The target, a bacterial BrnT family toxin: MGLEKAFQCEITISLGVKEKLLKKHNIEVWEIEEAIYDDPYAFSIAHRDCYFIYGKAFSGRYLLILVRVLSPEETSKLGFKPGTNVIKIITARDMNKKQRKIYNKRRGIN

The starting binder, an antibody Fv: VH: QITLKESGPTLVKPTQTLTLTCTVSGFSVTSARVHWIRQPPGKALEWLGVISQSSHARYNAAFMSRLTITKDNSKNQVVLTMNNMDPVDTATYYCARRVPPFKTPDYWGQGTLVTVSS VL: DIQMTQSPSSLSASVGDRVTITCKASQDINRFLAWYQQKPGKAPKLLIYDASTRFTGVPDRFSGSGYGTDFTFTISSLQPEDIATYFCQQYFDIPLTFGQGTKLEIK

The two are predicted to dock like this:
């Protein structure tokens, strides 16, 4: 899954992960949506069978989001239409200083 | 077939609340953002706000104090509520869809003209 | 808010002419600019997104170019059915903002 395909996917997030993100990191699902879908400079980096997405919410909050692309079998079990690409949100957190530097450097490209 | 249709009153008196409903077909409001945009007669289009896949709304600061956007996922509808209408709010009101990978609306409704007068 | 300044406000041209419309942003918006066609009483139709990419089903006579603050929309050979108002829109940041439009007429 390349950068382009990760941003073409529908998002799924379990209730448990949603509650953890809110409680431990004060991260709402809509911030994740903004970072993935609304940030013109968002990008992804492959990490094993997952992807790190670097993105900013409209508030200016820098998010690092760990996602996994679901298999067709997993997607079907969740009731998505055949052929739908789905990413599962594994976790998210604020970017640290090094991660923000990486993001800001790429923001100057194109 | 992707369609959006705005419905609601075409005439509203000053100070009254406008409620418009955007009914969509060919896609789910849980998989898309829906924008509200208006066009006063002879003037440029104005963005009012957007509601996200997870039902979080963002508003244009100029309208924020009197604007609410909500949705009903089961009815595949998005609702615009605008309080304290004034004759300057006379415009054609549009809803428009935005889905990944696009970052701009691709399909718009036909629009509905709302006139605000006594 | 990002201001979009479009010119000209109206344009009259003959069938077969090359038509050019420009749009200027008040700040750098990268390539995040769209062009729309709107006929009277009809919904806007997306023609160009990302400054230069044609939307599905849009004839190749329609093209766009630009990056940063200065953008151009071109109809290479004007057809009678191209009578409409054309406007640009930025989607770099909210609020989304629009050019005032260019009304295109046939001589």
């Amino acid at each position: 899954m390349g950068l382009e395909k990760a941003f073409q996917c529908e998002i799924t997030i379990s209730l448990g992960v949603k509650e953890k993100l809110l409680k431990k990191h004060n991260i709402e699902v809509w911030e994740i949506e903004e970072a993935i879908y609304d940030d013109p400079y968002a990008f992804s980096i492959a990490h094993r069978d997952c992807y790190f997405i670097y993105g900013k919410a409209f508030s200016g909050r820098y998010l690092l989001i760990l996602v996994r692309v679901l298999s067709p079998e997993e997607t079907s079990k969740l009731g998505f239409k055949p052929g739908t690409n789905v990413i599962k949100i594994i976790t998210a957190r604020d970017m640290n200083k090094k991660q923000r530097k990486i993001y800001n450097k790429r923001r100057g490209i194109n | 077939q992707i369609t959006l249709k705005e419905s609601g009153p075409t005439l509203v008196k000053p100070t009254q609340t406008l409620t418009l409903t955007c009914t969509v077909s060919g896609f789910s409001v849980t998989s898309a953002r829906v924008h509200w945009i208006r066009q006063p007669p002879g003037k440029a289009l104005e963005w009012l706000g957007v509601i996200s896949q997870s039902s979080h709304a963002r508003y244009n600061a100029a309208f924020m104090s009197r604007l609410t956007i909500t949705k009903d996922n089961s009815k595949n509808q998005v609702v615009l509520t605008m309080n304290n209408m004034d004759p300057v709010d006379t415009a054609t009101y549009y809803c428009a869809r935005r889905v990944p990978p696009f970052k701009t609306p691709d399909y718009w409704g036909q629009g509905t003209l709302v006139t605000v007068s006594s | 808010d990002i201001q979009m300044t479009q010119s000209p406000s109206s344009l009259s041209a003959s069938v077969g002419d090359r038509v050019t419309i420009t749009c200027k942003a008040s700040q750098d918006i990268n390539r995040f600019l769209a062009w729309y066609q709107q006929k009277p009483g009809k919904a806007p139709k997306l023609l160009i997104y990302d400054a230069s990419t044609r939307f599905t089903g849009v004839p190749d006579r329609f093209s766009g170019s630009g990056y940063g603050t200065d953008f151009t929309f071109t109809i290479s050979s004007l057809q009678p059915e191209d009578i409409a108002t054309y406007f640009c829109q930025q989607y770099f940041d909210i609020p989304l903002t629009f050019g005032q439009g260019t009304k295109l007429e046939i001589k």

The site was a largely helical, acidic surface. Target E33, E34 and D38 lay among W30, Y37 and F58, with F7, Q8, E10, P40 and Y41 also taking part. Binder residues are marked HC (heavy chain) or LC (light chain) and numbered sequentially along each chain. Every structure and binding outcome here was computed, and none was measured in an assay. Each candidate was built on the running best, initially the starting Fv, and compared with it.

The first candidate was HC V29L/LC P95Q, in CDR-H1 and CDR-L3, where neither old residue made lasting contact with the target. It was predicted to bind more tightly and became the running best. The new residues also stayed off the target, and HC P100 lost its contact with target Q8. The contacts did not explain the gain, and neither change could be credited alone.

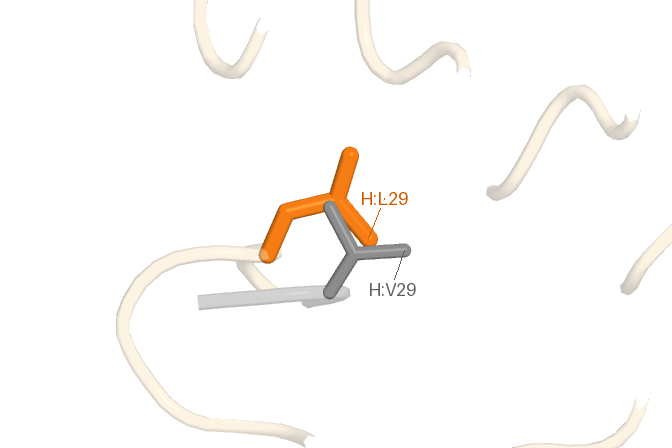
HC V29L, with the old side chain gray and the new one orange; target residues, blue in other close-ups, were too distant to draw. Here and below, any dashes link polar atoms that lie close in one sampled model; a bond that most other predictions lack is treated as absent in the text.

HC R33S replaced a CDR-H1 arginine that formed a salt bridge with target D38. Predicted binding was far weaker, and the complex could not be modelled reliably. Serine probably offered too little reach and bulk to engage this part of the site.

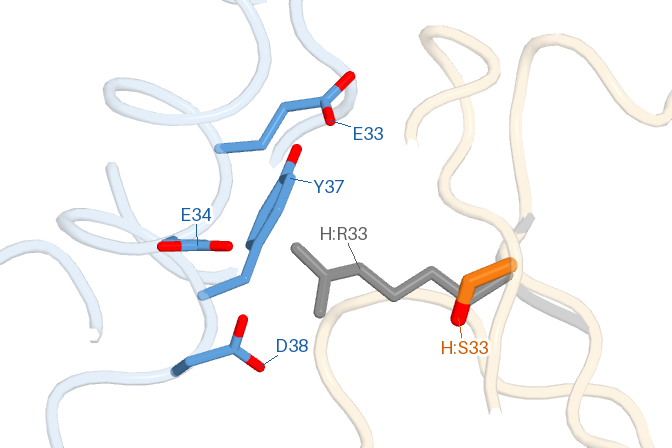
HC R33S laid onto the earlier pose, with target E33, E34, Y37 and D38.

LC I94S changed a CDR-L3 isoleucine that rested against target F58. This candidate was predicted to bind more tightly, and the change was carried forward. Serine kept the F58 contact, suggesting that isoleucine's branched shape had fitted awkwardly.

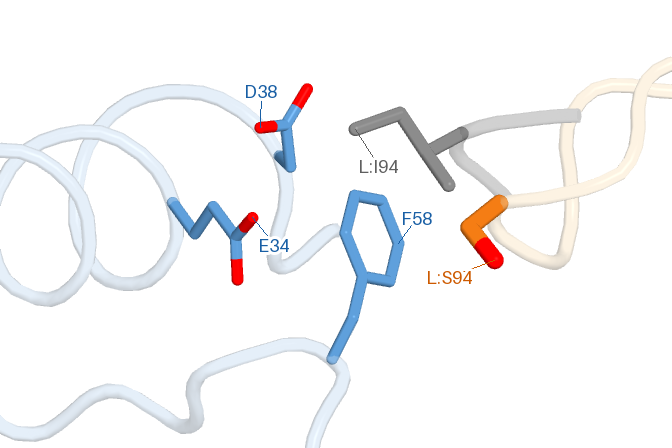
LC I94S beside target E34, D38 and F58.

HC R33Y/LC F32Y altered the arginine paired with target D38 and a CDR-L1 phenylalanine lying against target P40. Predicted binding was about the same, so the running best stood. LC Y32 still met P40, while HC Y33 only grazed target E33, Y37 and D38. Elsewhere, hydrogen bonds to target E10 and E33 were lost, and packing against E33 and Y37 was gained. A bulky residue might therefore substitute for HC R33, although the LC change could have masked a cost.

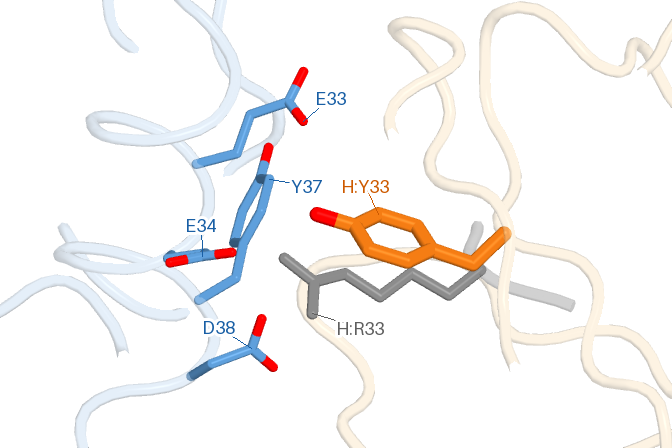
HC R33Y with target E33, E34, Y37 and D38.

LC N30I/S94T replaced a CDR-L1 asparagine that brushed target Y41 and the serine beside target F58. The pair was predicted to bind more weakly and was dropped. LC I30 settled against Y41 and LC T94 retained F58, so the contacts neither explained the loss nor showed which change caused it.

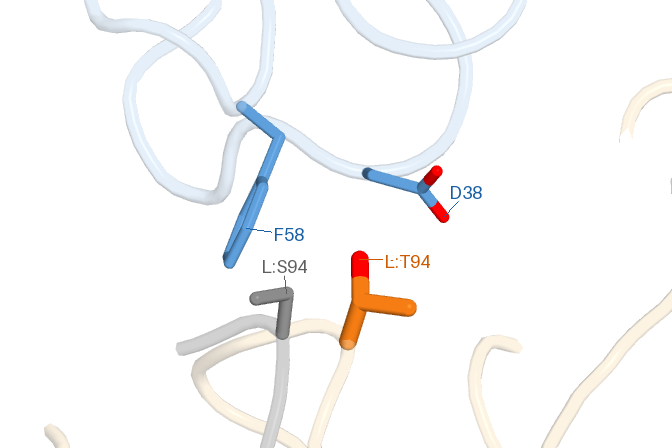
LC S94T near target D38 and F58.

HC R58Q changed a CDR-H2 arginine that both formed a salt bridge with target E34 and lay against target F58. The candidate was predicted to bind far more weakly, and no dependable placement emerged. Glutamine, being shorter and neutral, probably could not reproduce arginine's combination of charge pairing and packing.

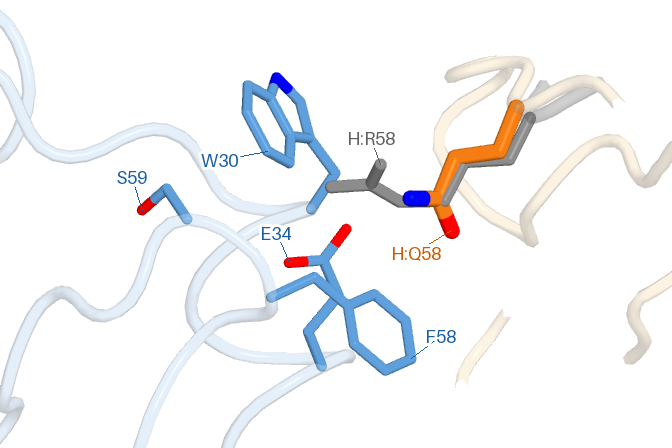
HC R58Q with target W30, E34, F58 and S59.

In the same loop, HC H56F exchanged the histidine that leaned on target W30. Modelled binding became much weaker, with the binder's position left uncertain. Both side chains are aromatic, so histidine's smaller size or polar nitrogens may have mattered.

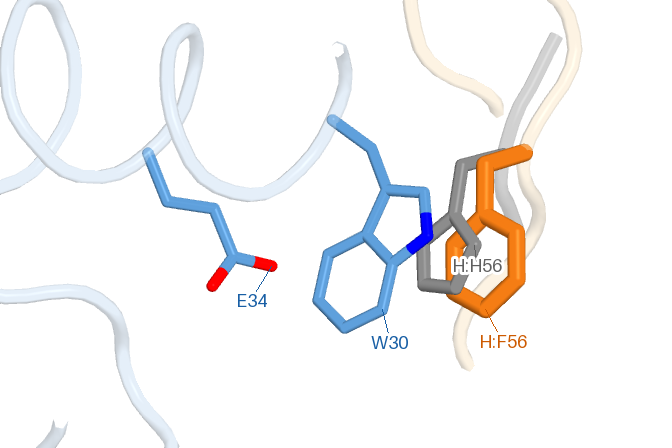
HC H56F laid onto the earlier pose, beside target W30 and E34.

HC R58N/LC S94M changed two neighbors of target F58, including the arginine paired with target E34. Far weaker binding was predicted. HC N58 scarcely reached E34, LC M94 kept contact with F58, and HC K103 gained a hydrogen bond to the backbone of target D39. Losing the arginine was the likely cause, given HC R58Q, but methionine's own effect was not isolated.

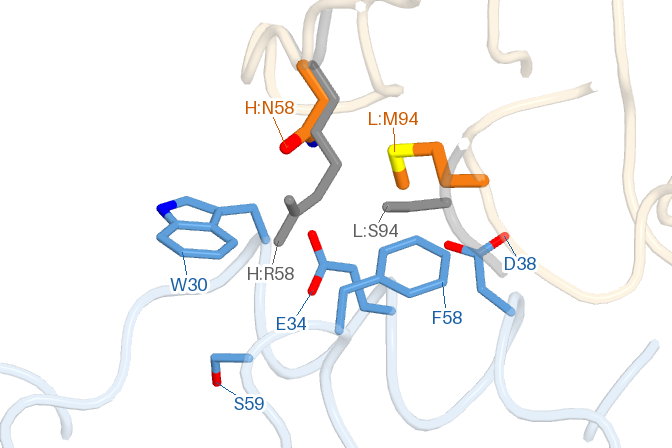
HC R58N/LC S94M among target W30, E34, D38, F58 and S59.

HC S54G removed a CDR-H2 serine that touched target V29 and held target E33 through side-chain and backbone hydrogen bonds. It was predicted to bind far more weakly and yielded no trustworthy complex. Glycine lacks the hydroxyl that suits a carboxylate, and it may also have loosened the loop.

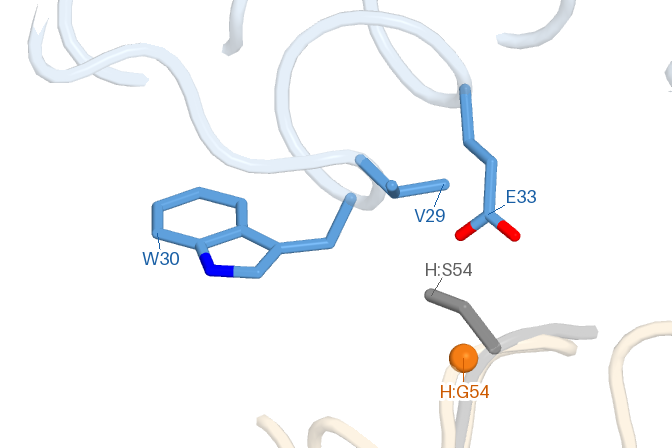
HC S54G laid onto the earlier pose, with target V29, W30 and E33.

LC S94T, now alone, replaced the serine next to target F58. This candidate was predicted to bind more weakly. Threonine still touched F58, but like isoleucine it branches at the beta carbon, and both fared worse than serine. Branching close to the backbone thus seemed a poor fit here.

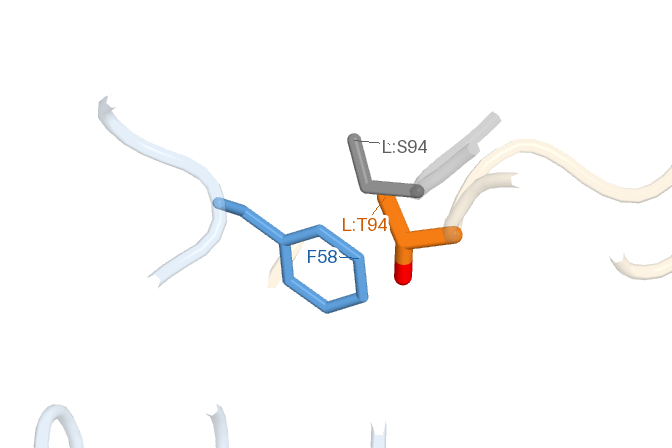
LC S94T beside target F58.

LC R31E reversed the charge of a CDR-L1 residue that had no persistent contact with the target. Tighter binding was predicted, and this became the running best. The glutamate made no lasting contact either, though HC K103 now reached target F7. An indirect effect on loop position or electrostatics was possible, but the contacts gave no clear reason.

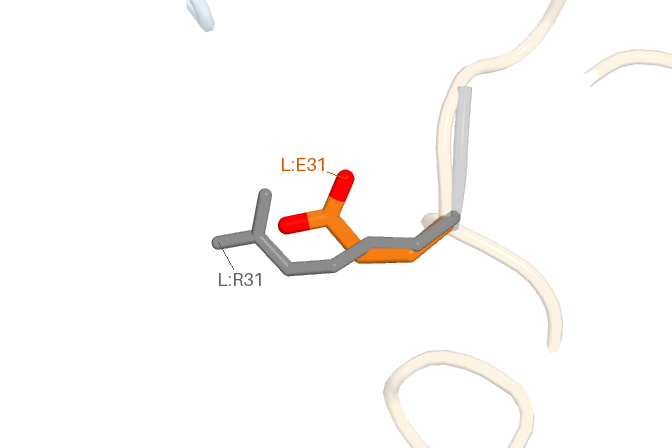
LC R31E, with the old binder laid onto the new pose and no target residue near enough to draw.

LC S94Y put an aromatic ring in place of the serine touching target F58. The candidate was predicted to bind more tightly and took over as the running best. Tyrosine lay against F58, while in CDR-H3, HC R98 gained packing with target Y37, HC P100 met target E10, and HC K103 hydrogen-bonded to the Y37 backbone. Tyrosine plausibly supplied an aromatic partner for F58 without beta branching.

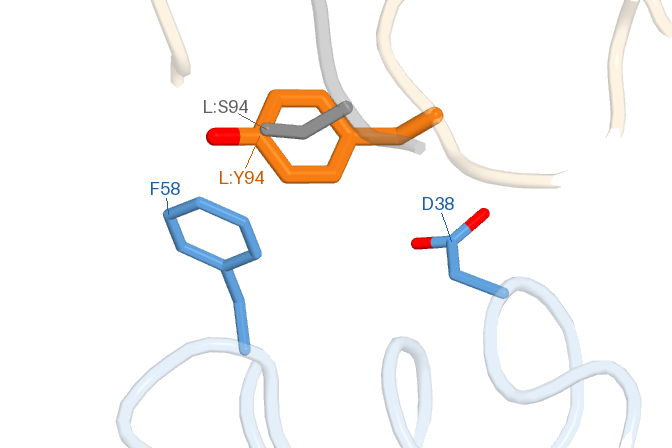
LC S94Y with target D38 and F58.

HC Q53W/P100Q changed a CDR-H2 glutamine that only skimmed target E33 and Y37, and a CDR-H3 proline nestled against target Q8, C9, E10 and Y37. Predicted binding weakened sharply. HC W53 contacted target I11, V29, E33 and Y37 and hydrogen-bonded to E33, but HC Q100 retained only Y37. The HC S31 bond to target E10 and the HC S54 backbone bond to E33 also disappeared. Either change could have unsettled the fit.

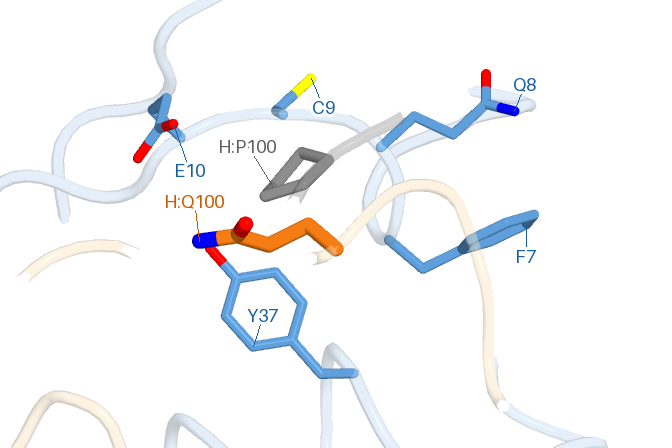
HC P100Q with target F7, Q8, C9, E10 and Y37.

HC Q53W alone replaced that lightly engaged glutamine and left the proline in place. It too was predicted to bind far more weakly. Tryptophan pressed against target I11, V29 and E33, and HC R33 gained a salt bridge to E33. However, the backbone hydrogen bonds linking HC S54 to target E33 and HC K103 to target Y37 were lost. The large ring apparently made its contacts at the expense of existing ones.

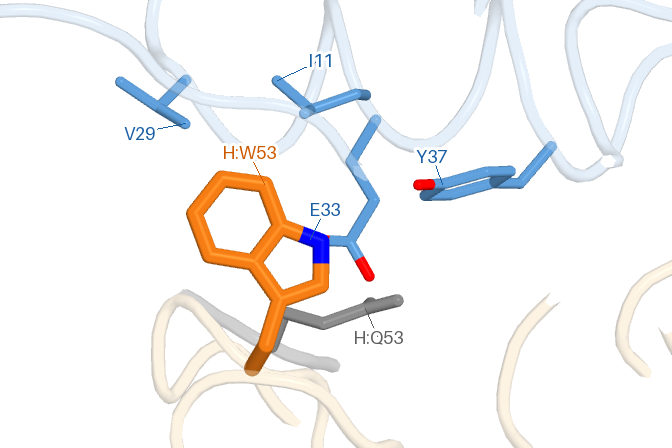
HC Q53W among target I11, V29, E33 and Y37.

HC Q53Y substituted a smaller aromatic for the same glutamine at the edge of target E33 and Y37. The prediction was again for much weaker binding. Tyrosine lay against both residues, while HC R98 lost its packing with Y37. Together with the tryptophan result, this suggested that a bulky ring here disturbed how the binder sat.

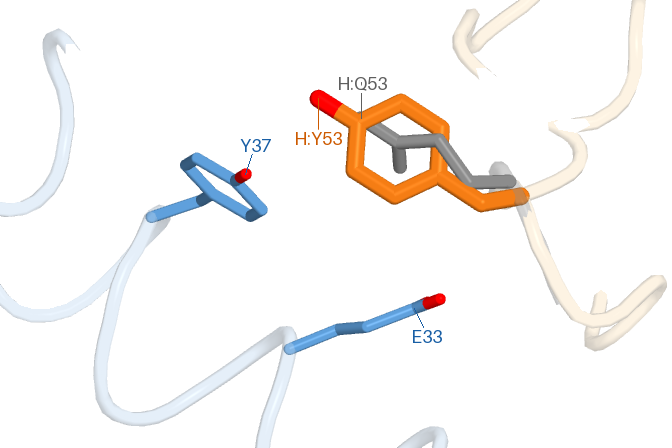
HC Q53Y beside target E33 and Y37.

LC F92D replaced the CDR-L3 phenylalanine covering target P40 and Y41. This candidate was predicted to bind far more weakly, with no well-defined binding arrangement. The change removed a hydrophobic ring and brought negative charge toward an acidic site, and both effects probably hurt.

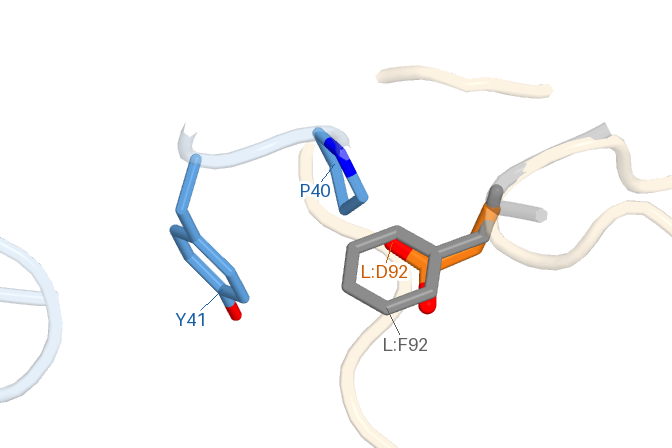
LC F92D laid onto the earlier pose, with target P40 and Y41.

HC R98S shortened a CDR-H3 arginine that formed a salt bridge with target D38, lay against target Y37 and hydrogen-bonded to its backbone. Computed binding was far weaker. Serine made no sustained contact, and hydrogen bonds from HC S31, S52 and S54 to target E10 and E33 were lost, despite new packing by HC Q53 and P101. The arginine therefore appeared to anchor the wider heavy-chain interface.

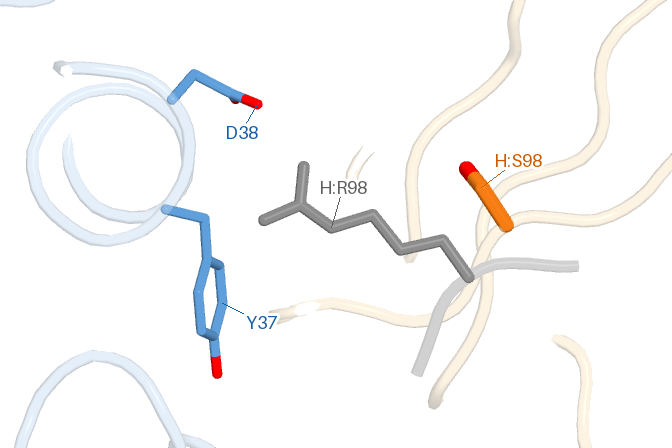
HC R98S beside target Y37 and D38.

The best design overall carried HC V29L and LC R31E/I94Y/P95Q, and it was predicted to bind far more tightly than the start, with a confidently modelled interface.

Its sequence: VH: QITLKESGPTLVKPTQTLTLTCTVSGFSLTSARVHWIRQPPGKALEWLGVISQSSHARYNAAFMSRLTITKDNSKNQVVLTMNNMDPVDTATYYCARRVPPFKTPDYWGQGTLVTVSS VL: DIQMTQSPSSLSASVGDRVTITCKASQDINEFLAWYQQKPGKAPKLLIYDASTRFTGVPDRFSGSGYGTDFTFTISSLQPEDIATYFCQQYFDYQLTFGQGTKLEIK

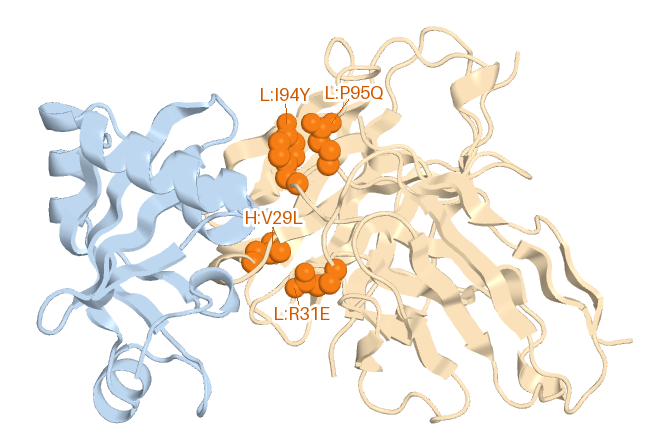
The final complex, with the target pale blue, the binder pale orange and side chains that differ from the start as orange spheres.

Against this target, the predictions favored a binder that met the acidic helix with arginines and hydroxyls: HC R58 at target E34, HC R98 at target D38 and Y37, and HC S54 at target E33. HC S52 and S31 added hydrogen bonds to target E33 and E10, though neither was varied. HC position 33 seemed to need a large side chain, with arginine the best-supported choice.

Around those polar contacts, the predictions favored rings: HC H56 against target W30, LC F92 against target P40 and Y41, and LC Y94 against target F58. HC P100 covered target Q8 through E10 but was never changed alone. Away from the interface, LC E31 and the HC L29/LC Q95 pair were preferred for unclear reasons. The changes to avoid were trading the interface arginines for smaller neutral residues, glycine at HC 54, phenylalanine at HC 56, bulky aromatics at HC 53, aspartate at LC 92 and beta-branched side chains at LC 94.